# Fitting a helical minibinder around a loop tryptophan

A tryptophan on a surface loop is the most distinctive residue of this site on the peptidase M23 domain-containing protein from Tetzosporium hominis. Its broad indole ring shares the site with a phenylalanine on another loop, several acidic residues and a partly hydrophobic stretch of strand.

Target sequence: MVLPGPLRSAAIITLSKNNEPFEVRAAMSGTVTNIIEDEFIGDAVVLSHENGMETYYRSVTKIKVAIGDEVAQGDAMATSSTNHWNTTAGNHLLFEVKENGQYINPAKYIAF

Starting binder, 83 residues: NNSDANLSPEQRAEIKAEIEEYKPILKEKIKIVEADPKGDRNLVKWGYLVLKRVEGLKDDVEYAARLLLYMLIFFRIEIKRIQ

Predicted starting complex, target first:
């Protein structure tokens, strides 16, 4: 899903599996630097990688990693969750990538 | 949510301009779902809450912009579901 404006180059990828829960896995190897709980967006895991890269795994539940943990590409970190706002949309993951503090297009970092 | 610490004044202004562009789009989408009897009433409520929350987020423009983007995604999904 891409929107107009300067943020248009920064995309959010919404992933779903027929509205069913699915396992959320690390897109690439890194270190867990944050576990976010947010009233509006929901819970998230944040990984730090090399070269100023961060990956954000939002709208998750059953988080099984902790800040400081090292993860390898493909390691399970959490389960997808429903969104607080529209539970009829079912389970989904919002995936975002930052490079040097700025959101960038995450498509090239998805290894599925 | 300290993402604004990495923004230049120019980047902040650009994001603020996009927030002002996104707000009326979201408001239009909220009204579409609100008018449809099949529309999710909880989503309508949260849509209006996000608009209000964004007005209060003077110094965290990246977070405000992401809230609007997330809401636009869910309203698009909902509109497709009810139509």
């Amino acid at each position: 899903m891409v929107l107009p404006g300067p943020l248009r180059s920064a995309a959010i990828i919404t992933l779903s599996k027929n509205n069913e829960p699915f396992e959320v896995r690390a897109a690439m190897s890194g270190t867990v630097t944050n576990i976010i709980e947010d009233e509006f967006i929901g819970d998230a895991v944040v990984l730090s990688h090399e070269n100023g890269m961060e990956t954000y795994y939002r709208s998750v539940t059953k988080i099984k990693v902790a800040i400081g943990d090292e993860v390898a590409q493909g390691d399970a970190m959490a389960t997808s969750s429903t969104n607080h706002w529209n539970t009829t949309a079912g389970n989904h993951l919002l995936f975002e990538v930052k490079e040097n503090g700025q959101y960038i297009n995450p498509a090239k970092y998805i290894a599925f | 949510n300290n993402s604004d610490a990495n923004l230049s004044p120019e980047q902040r202004a650009e994001i603020k301009a996009e927030i002002e562009e996104y707000k009326p789009i979201l408001k239009e989408k909220i009204k579409i779902v609100e008018a449809d009897p099949k529309g999710d009433r909880n989503l309508v409520k949260w849509g209006y809450l996000v608009l209000k929350r964004v007005e209060g987020l003077k110094d965290d423009v990246e977070y405000a912009a992401r809230l609007l983007l997330y809401m636009l995604i869910f309203f698009r999904i909902e509109i497709k579901r009810i139509q």

All structures and binding effects described here were predicted by computation, and none was measured.

The starting binder approached mainly through its second and third helices. Its L43, W46, M71 and F74 lay against the target's tryptophan, W85, while its W46, V50, R53 and L67 met the target's F40. Each variant was made from the running best, initially this design, and compared with it.

## E14L

The binder's E14, in the first helix, had no persistent contact with the target. The leucine variant ranked about level with the start and was not kept. L14 also made no lasting contact, so its hydrophobic side chain apparently had nothing to cover.

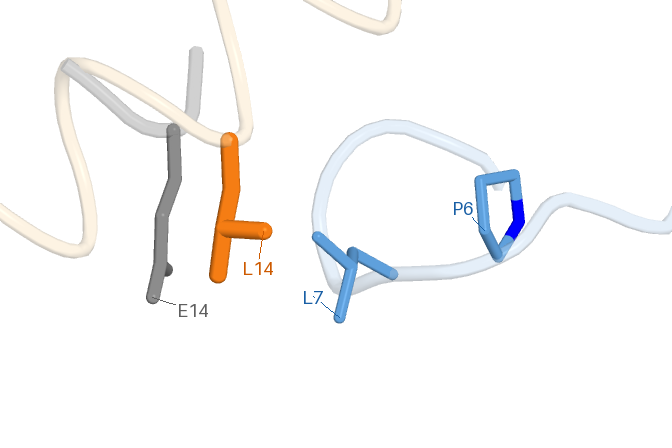
E14L is shown near target P6 and L7, with the old side chain gray, the new one orange and target residues blue. These views use one predicted model apiece and draw its polar contacts as dashes; a bond that most other predictions lack is treated as absent in the text.

## E14S

The same unengaged glutamate was shortened to serine. This edit was predicted to be tolerated, without gain, and the start remained the running best. S14 likewise stayed clear of the target. Acidic, hydrophobic and small polar residues fared alike, suggesting that this position mattered little to recognition.

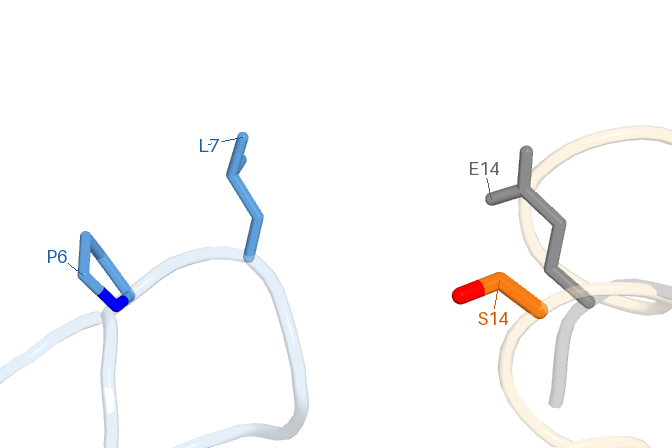
E14S is shown with target P6 and L7.

## D40L/L67P

The binder's loop residue D40 grazed target residues W85 through T88, and its L67, in the third helix, rested on target F40 and I41. The double edit was predicted to be severely damaging and was discarded. No reliable binding pose emerged. Proline lacks the backbone NH needed for helical hydrogen bonding and may have distorted the helix, although D40L could also have contributed.

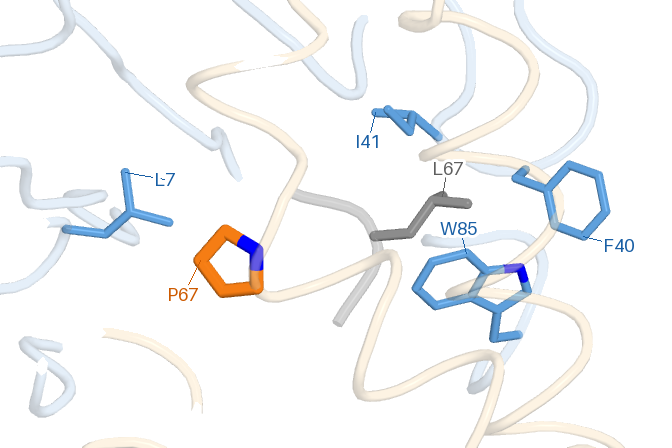
L67P is shown with target L7, F40, I41 and W85, the variant overlaid on the earlier pose.

## E21L

Binder E21, another first-helix glutamate, had no steady partner on the target. Leucine here was computed to be roughly neutral and was not adopted. It only brushed target P4, probably burying too little surface to matter.

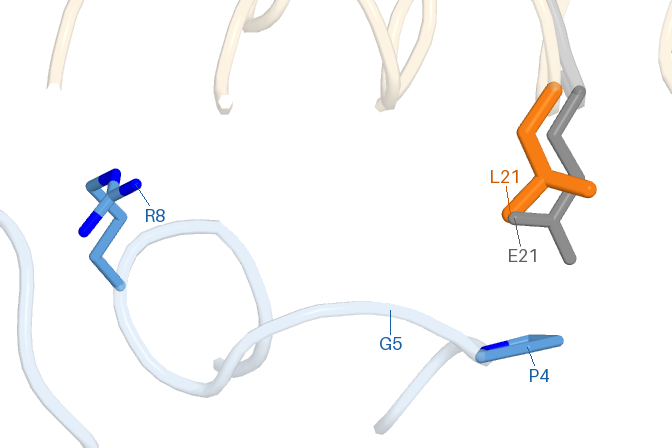
E21L is shown with target P4, G5 and R8.

## R53W/E78T

Binder R53 lay against target F40 from the second helix, while E78, in the third, lightly touched target N86 and T88. The variant ranked lower and was dropped. Its placement on the target was uncertain. A rigid indole may have suited the edge of F40 less well than flexible arginine, but the edits could not be judged separately.

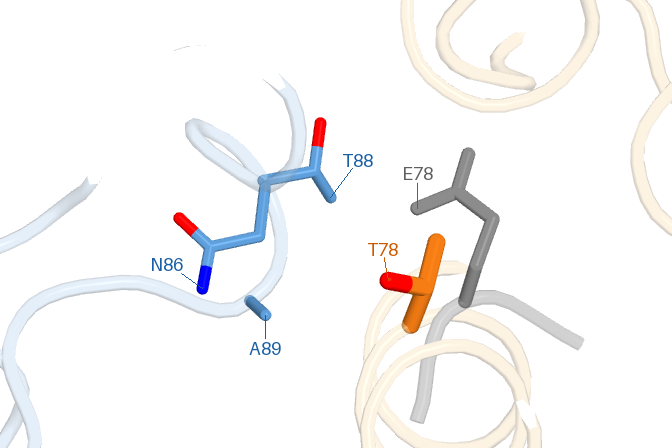
E78T is shown with target N86, T88 and A89.

## N42D/Y63N

Binder N42, in the second helix, hydrogen-bonded to the backbone of target H84 and W85. Y63, in the third, hydrogen-bonded to target D38 and leaned on D38 and I41. The pair was computed to be unfavorable and was set aside. No dependable pose was found. Aspartate cannot donate a hydrogen bond as asparagine does, and asparagine lacks tyrosine's reach, so either edit might have been responsible.

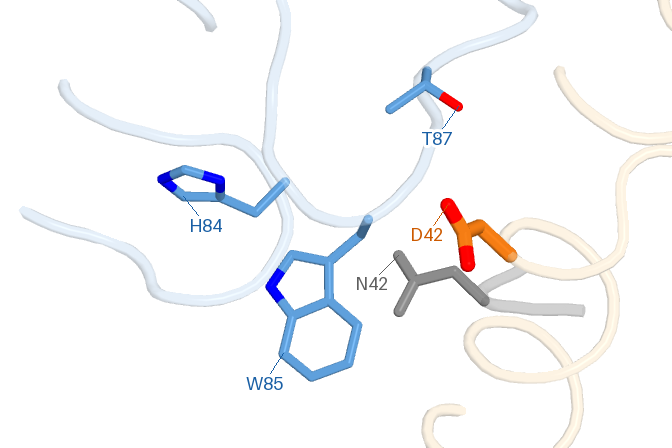
N42D is shown with target H84, W85 and T87.

## Q11R/L43Y/M71F

Binder Q11, in the first helix, skimmed target Q102. L43, in the second, lay on target W85 and N86, and M71, in the third, touched W85. This variant was expected to be a stronger binder and became the running best.

Y43 kept the leucine's partners, F71 spanned target F40 and W85, and R11 only grazed target P6 and Q102. Nearby, binder Y70 gained a hydrogen bond to target N83 and lost one to R58. An aromatic ring linking the target's aromatic loops offered a plausible explanation, though no edit was isolated.

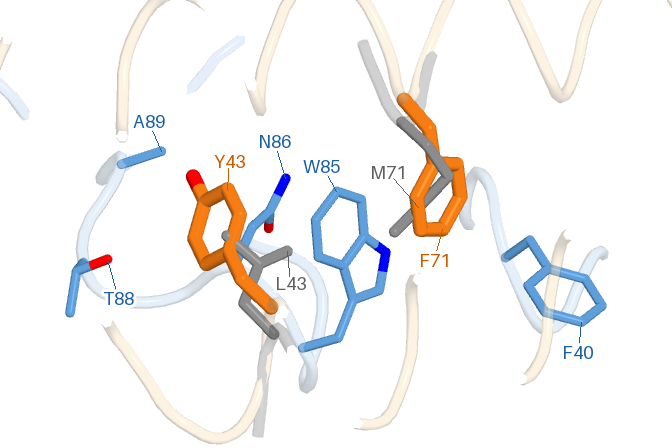
L43Y/M71F is shown with target F40, W85, N86, T88 and A89.

## K16E/L49K

Binder K16, in the first helix, had no stable target contact, and L49, in the second, just reached target F40. The pair was expected to enhance affinity, and both edits were carried forward.

K49 formed a salt bridge with target E39 and lay against F40, while E16 remained unengaged. Binder R66 also gained a hydrogen bond to the backbone of target A11. Lysine probably suited this spot because its hydrocarbon stem could cover a ring while its charged tip met an acid, though an indirect contribution from K16E remained possible.

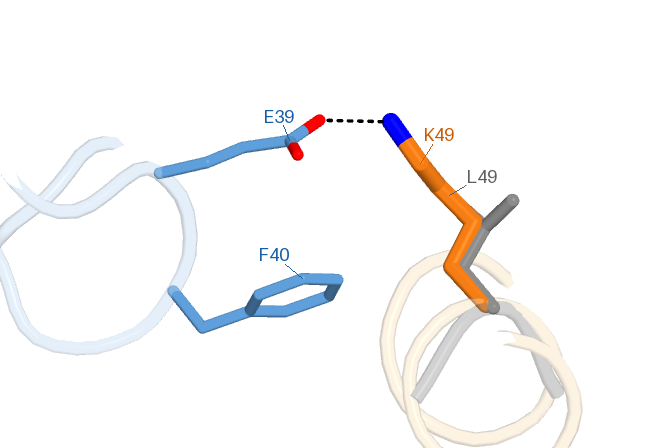
L49K is shown with target E39 and F40.

## I77K

Binder I77, late in the third helix, made no consistent contact with the target. Lysine was predicted to be advantageous and joined the running best. K77 merely brushed target A89, and binder Y70 lost a hydrogen bond to target N86, so the contacts did not explain the gain.

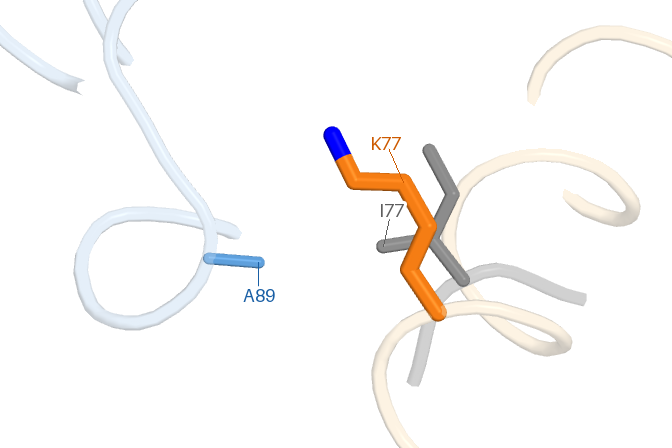
I77K is shown with target A89.

## V50I/F74Q

Binder V50, in the second helix, touched target F40. F74, in the third, nestled among target T14, W85, N86 and H92. The variant ranked far lower and was not retained.

I50 still met F40. Q74 kept contact with W85 and hydrogen-bonded to N86, but no longer reached T14 or H92. The new polar bond was probably poor compensation for a ring filling this hollow, although crowding by I50 could not be excluded.

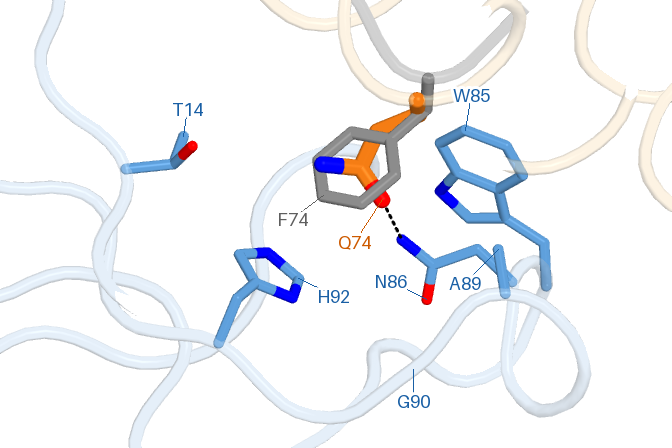
F74Q is shown with target T14, W85, N86, A89, G90 and H92.

## R66I/Y70L/F71H

All these edits fell in the binder's third helix. R66 formed a salt bridge with target E96, hydrogen-bonded to the A11 backbone and lay along I12 and Y103. Y70 contacted target I41, W85, H92 and L94, with hydrogen bonds to N83 and H92, while F71 spanned target F40 and W85.

The combination was expected to reduce affinity sharply and was abandoned. It yielded no credible pose. Removing a charge, a hydroxyl and much aromatic surface together probably stripped the center of the interface, with each edit's share unknown.

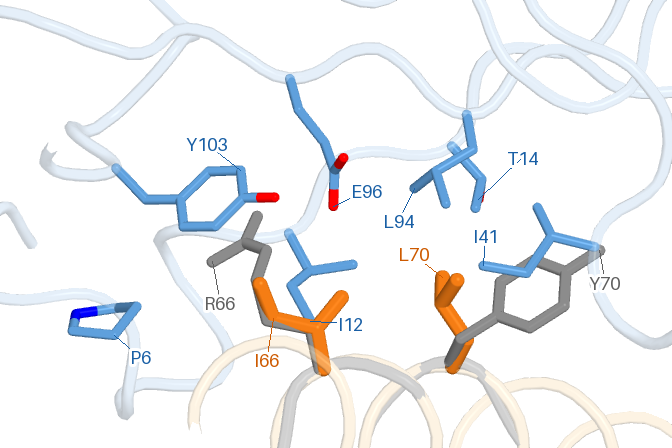
Y70L/R66I is shown with target P6, I12, T14, I41, L94, E96 and Y103, the variant overlaid on the earlier pose.

## A65W/I73L/K77V

Along the binder's third helix, A65 had no regular partner, I73 rested on target I12, and K77 grazed target A89. These edits were computed to be strongly unfavorable, and none was kept.

The binder shifted. W65 met target A10 and Y103, L73 moved to A89, and V77 contacted I13, L15 and F112 while pairing its backbone with T14 and S16. Binder Y43, W46 and R66 lost their packing against target N86, H84 and E96, respectively. The new contacts seemed to come at the expense of a better overall fit.

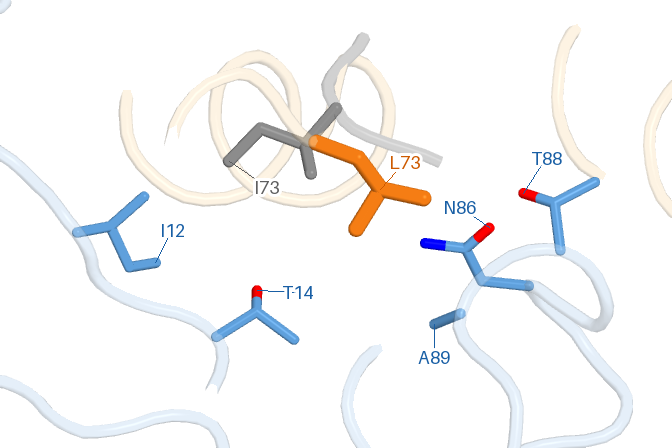
I73L is shown with target I12, T14, N86, T88 and A89.

## D40A/K49M

In the running best, binder D40 hydrogen-bonded to target T88, and K49 paired with target E39 while covering F40. The variant was expected to be a weaker binder and was passed over.

A40 hardly reached T88, and M49 only skimmed E39 and F40. Like the original leucine, methionine offered no charge to E39, which supported a role for the salt bridge. The lost T88 bond may have mattered as well.

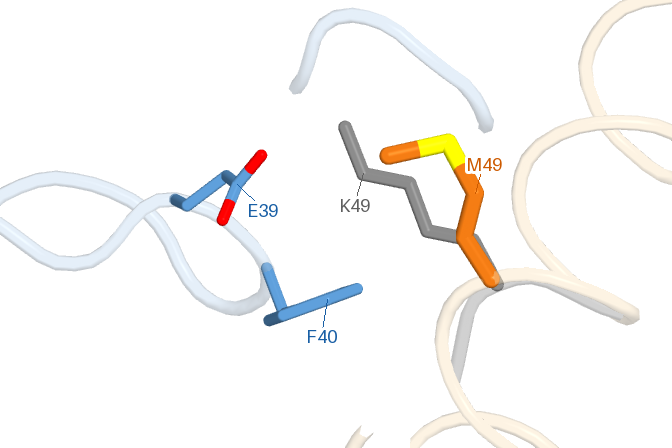
K49M is shown with target E39 and F40.

## L69I/F71E

In the binder's third helix, L69 lay on target I12 and F71 on target F40 and W85. The pair was predicted to be highly damaging and went no further. The binder could not be placed with confidence. Burying a carboxylate between aromatic rings seemed a likelier cause than exchanging leucine for its isomer, though neither edit was tested alone.

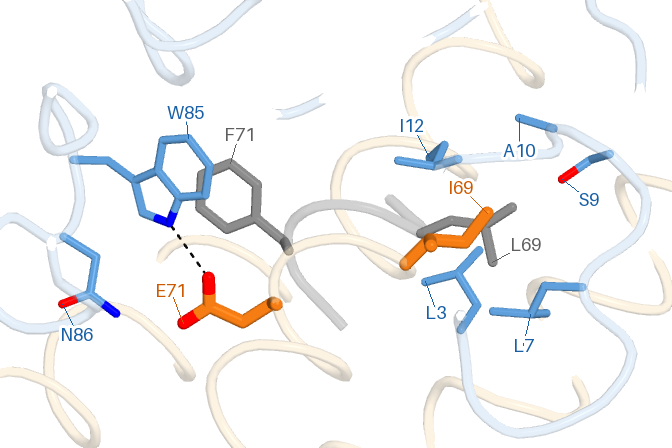
L69I/F71E is shown with target L3, L7, S9, A10, I12, W85 and N86.

## Y43L/F71Y

Binder Y43 covered target W85 and N86, alongside F71 on target F40 and W85. The variant ranked about the same, leaving the running best unchanged.

L43 retained only W85. Y71 preserved both aromatic contacts and added a hydrogen bond to the F40 backbone. Position 71 apparently had room for a hydroxyl, and either tyrosine at 43 was dispensable or the edits offset each other.

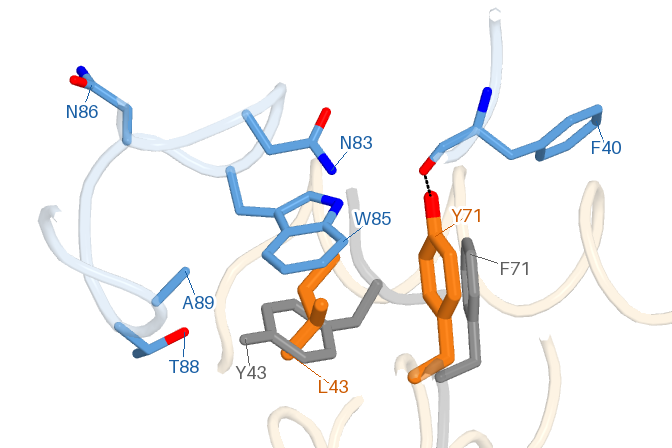
F71Y/Y43L is shown with target F40, N83, W85, N86, T88 and A89.

## R66Q/K77Y

Binder R66 tied together target A11, I12, E96 and Y103, while K77 lightly touched target A89. This pair was computed to be unfavorable and was not taken up.

The pose moved, with Q66 hydrogen-bonding to target E96 and touching I41, and Y77 settling on target L15. Binder L69 and I73 both left target I12. Losing the salt bridge may have loosened the helix, or tyrosine may have drawn it toward L15, as valine at 77 possibly had.

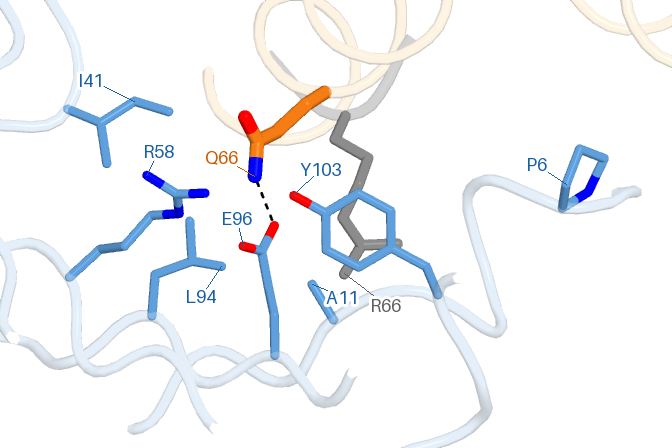
R66Q is shown with target P6, A11, I41, R58, L94, E96 and Y103.

## Y43L/F71L

Binder Y43, on target W85 and N86, and F71, on target F40 and W85, both became leucine. The variant was expected to be a much weaker binder and was rejected.

L71 made no sustained contact, and the binder shifted. L43 touched target N86 and formed a backbone hydrogen bond with W85, while binder K49 lost its salt bridge to target E39. Because Y43L had been tolerated alongside Y71, the comparison pointed to position 71, where leucine probably lacked the reach and flat face of a ring.

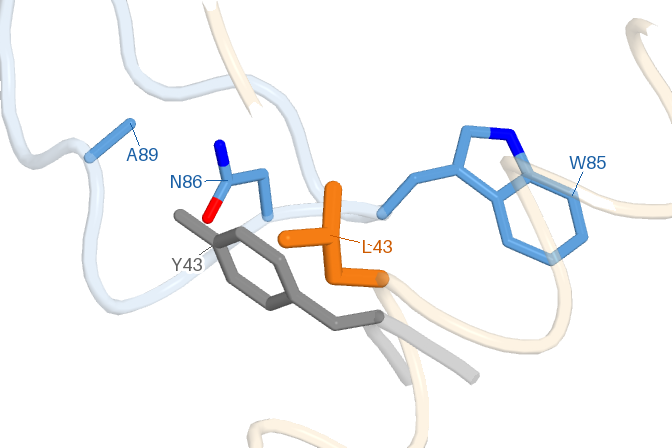
Y43L is shown with target W85, N86 and A89.

## The final design and what the target wants

The best design overall carried Q11R/K16E/L43Y/L49K/M71F/I77K. It ranked far higher than the start, with a confidently predicted interface.

Final binder: NNSDANLSPERRAEIEAEIEEYKPILKEKIKIVEADPKGDRNYVKWGYKVLKRVEGLKDDVEYAARLLLYFLIFFRKEIKRIQ

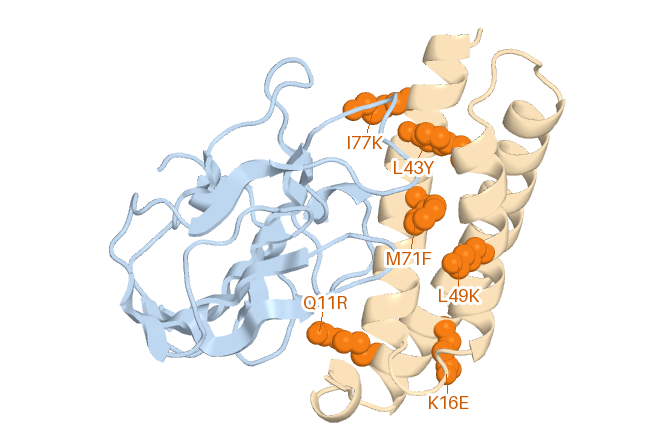
The final complex is shown with the target pale blue, the binder pale orange and side chains that differ from the start as orange spheres.

The predictions favored a hydrophobic, largely aromatic core around target F40 and W85. The clearest preference was for phenylalanine or tyrosine at binder position 71, spanning both rings. Binder W46, L67, Y70 and F74 completed the core, with L69 and I73 on target I12, although their individual importance was inferred from contacts and combined edits.

Around that core, the predictions favored long, positive side chains facing acids: binder K49 at target E39 and R66 at target E96. Hydrogen bonds from binder D40 to target T88 and from Y63 to target D38 also appeared worth preserving. Lysine was preferred to isoleucine at binder position 77, while positions 14 and 21 were indifferent to the edits tried.

The predictions argued against proline within the third helix, leucine or polar replacements for the core rings, and loss of the flanking charges. Hydrophobic residues at binder position 77 also warranted caution, since valine and tyrosine each appeared in a shifted, lower-ranking complex.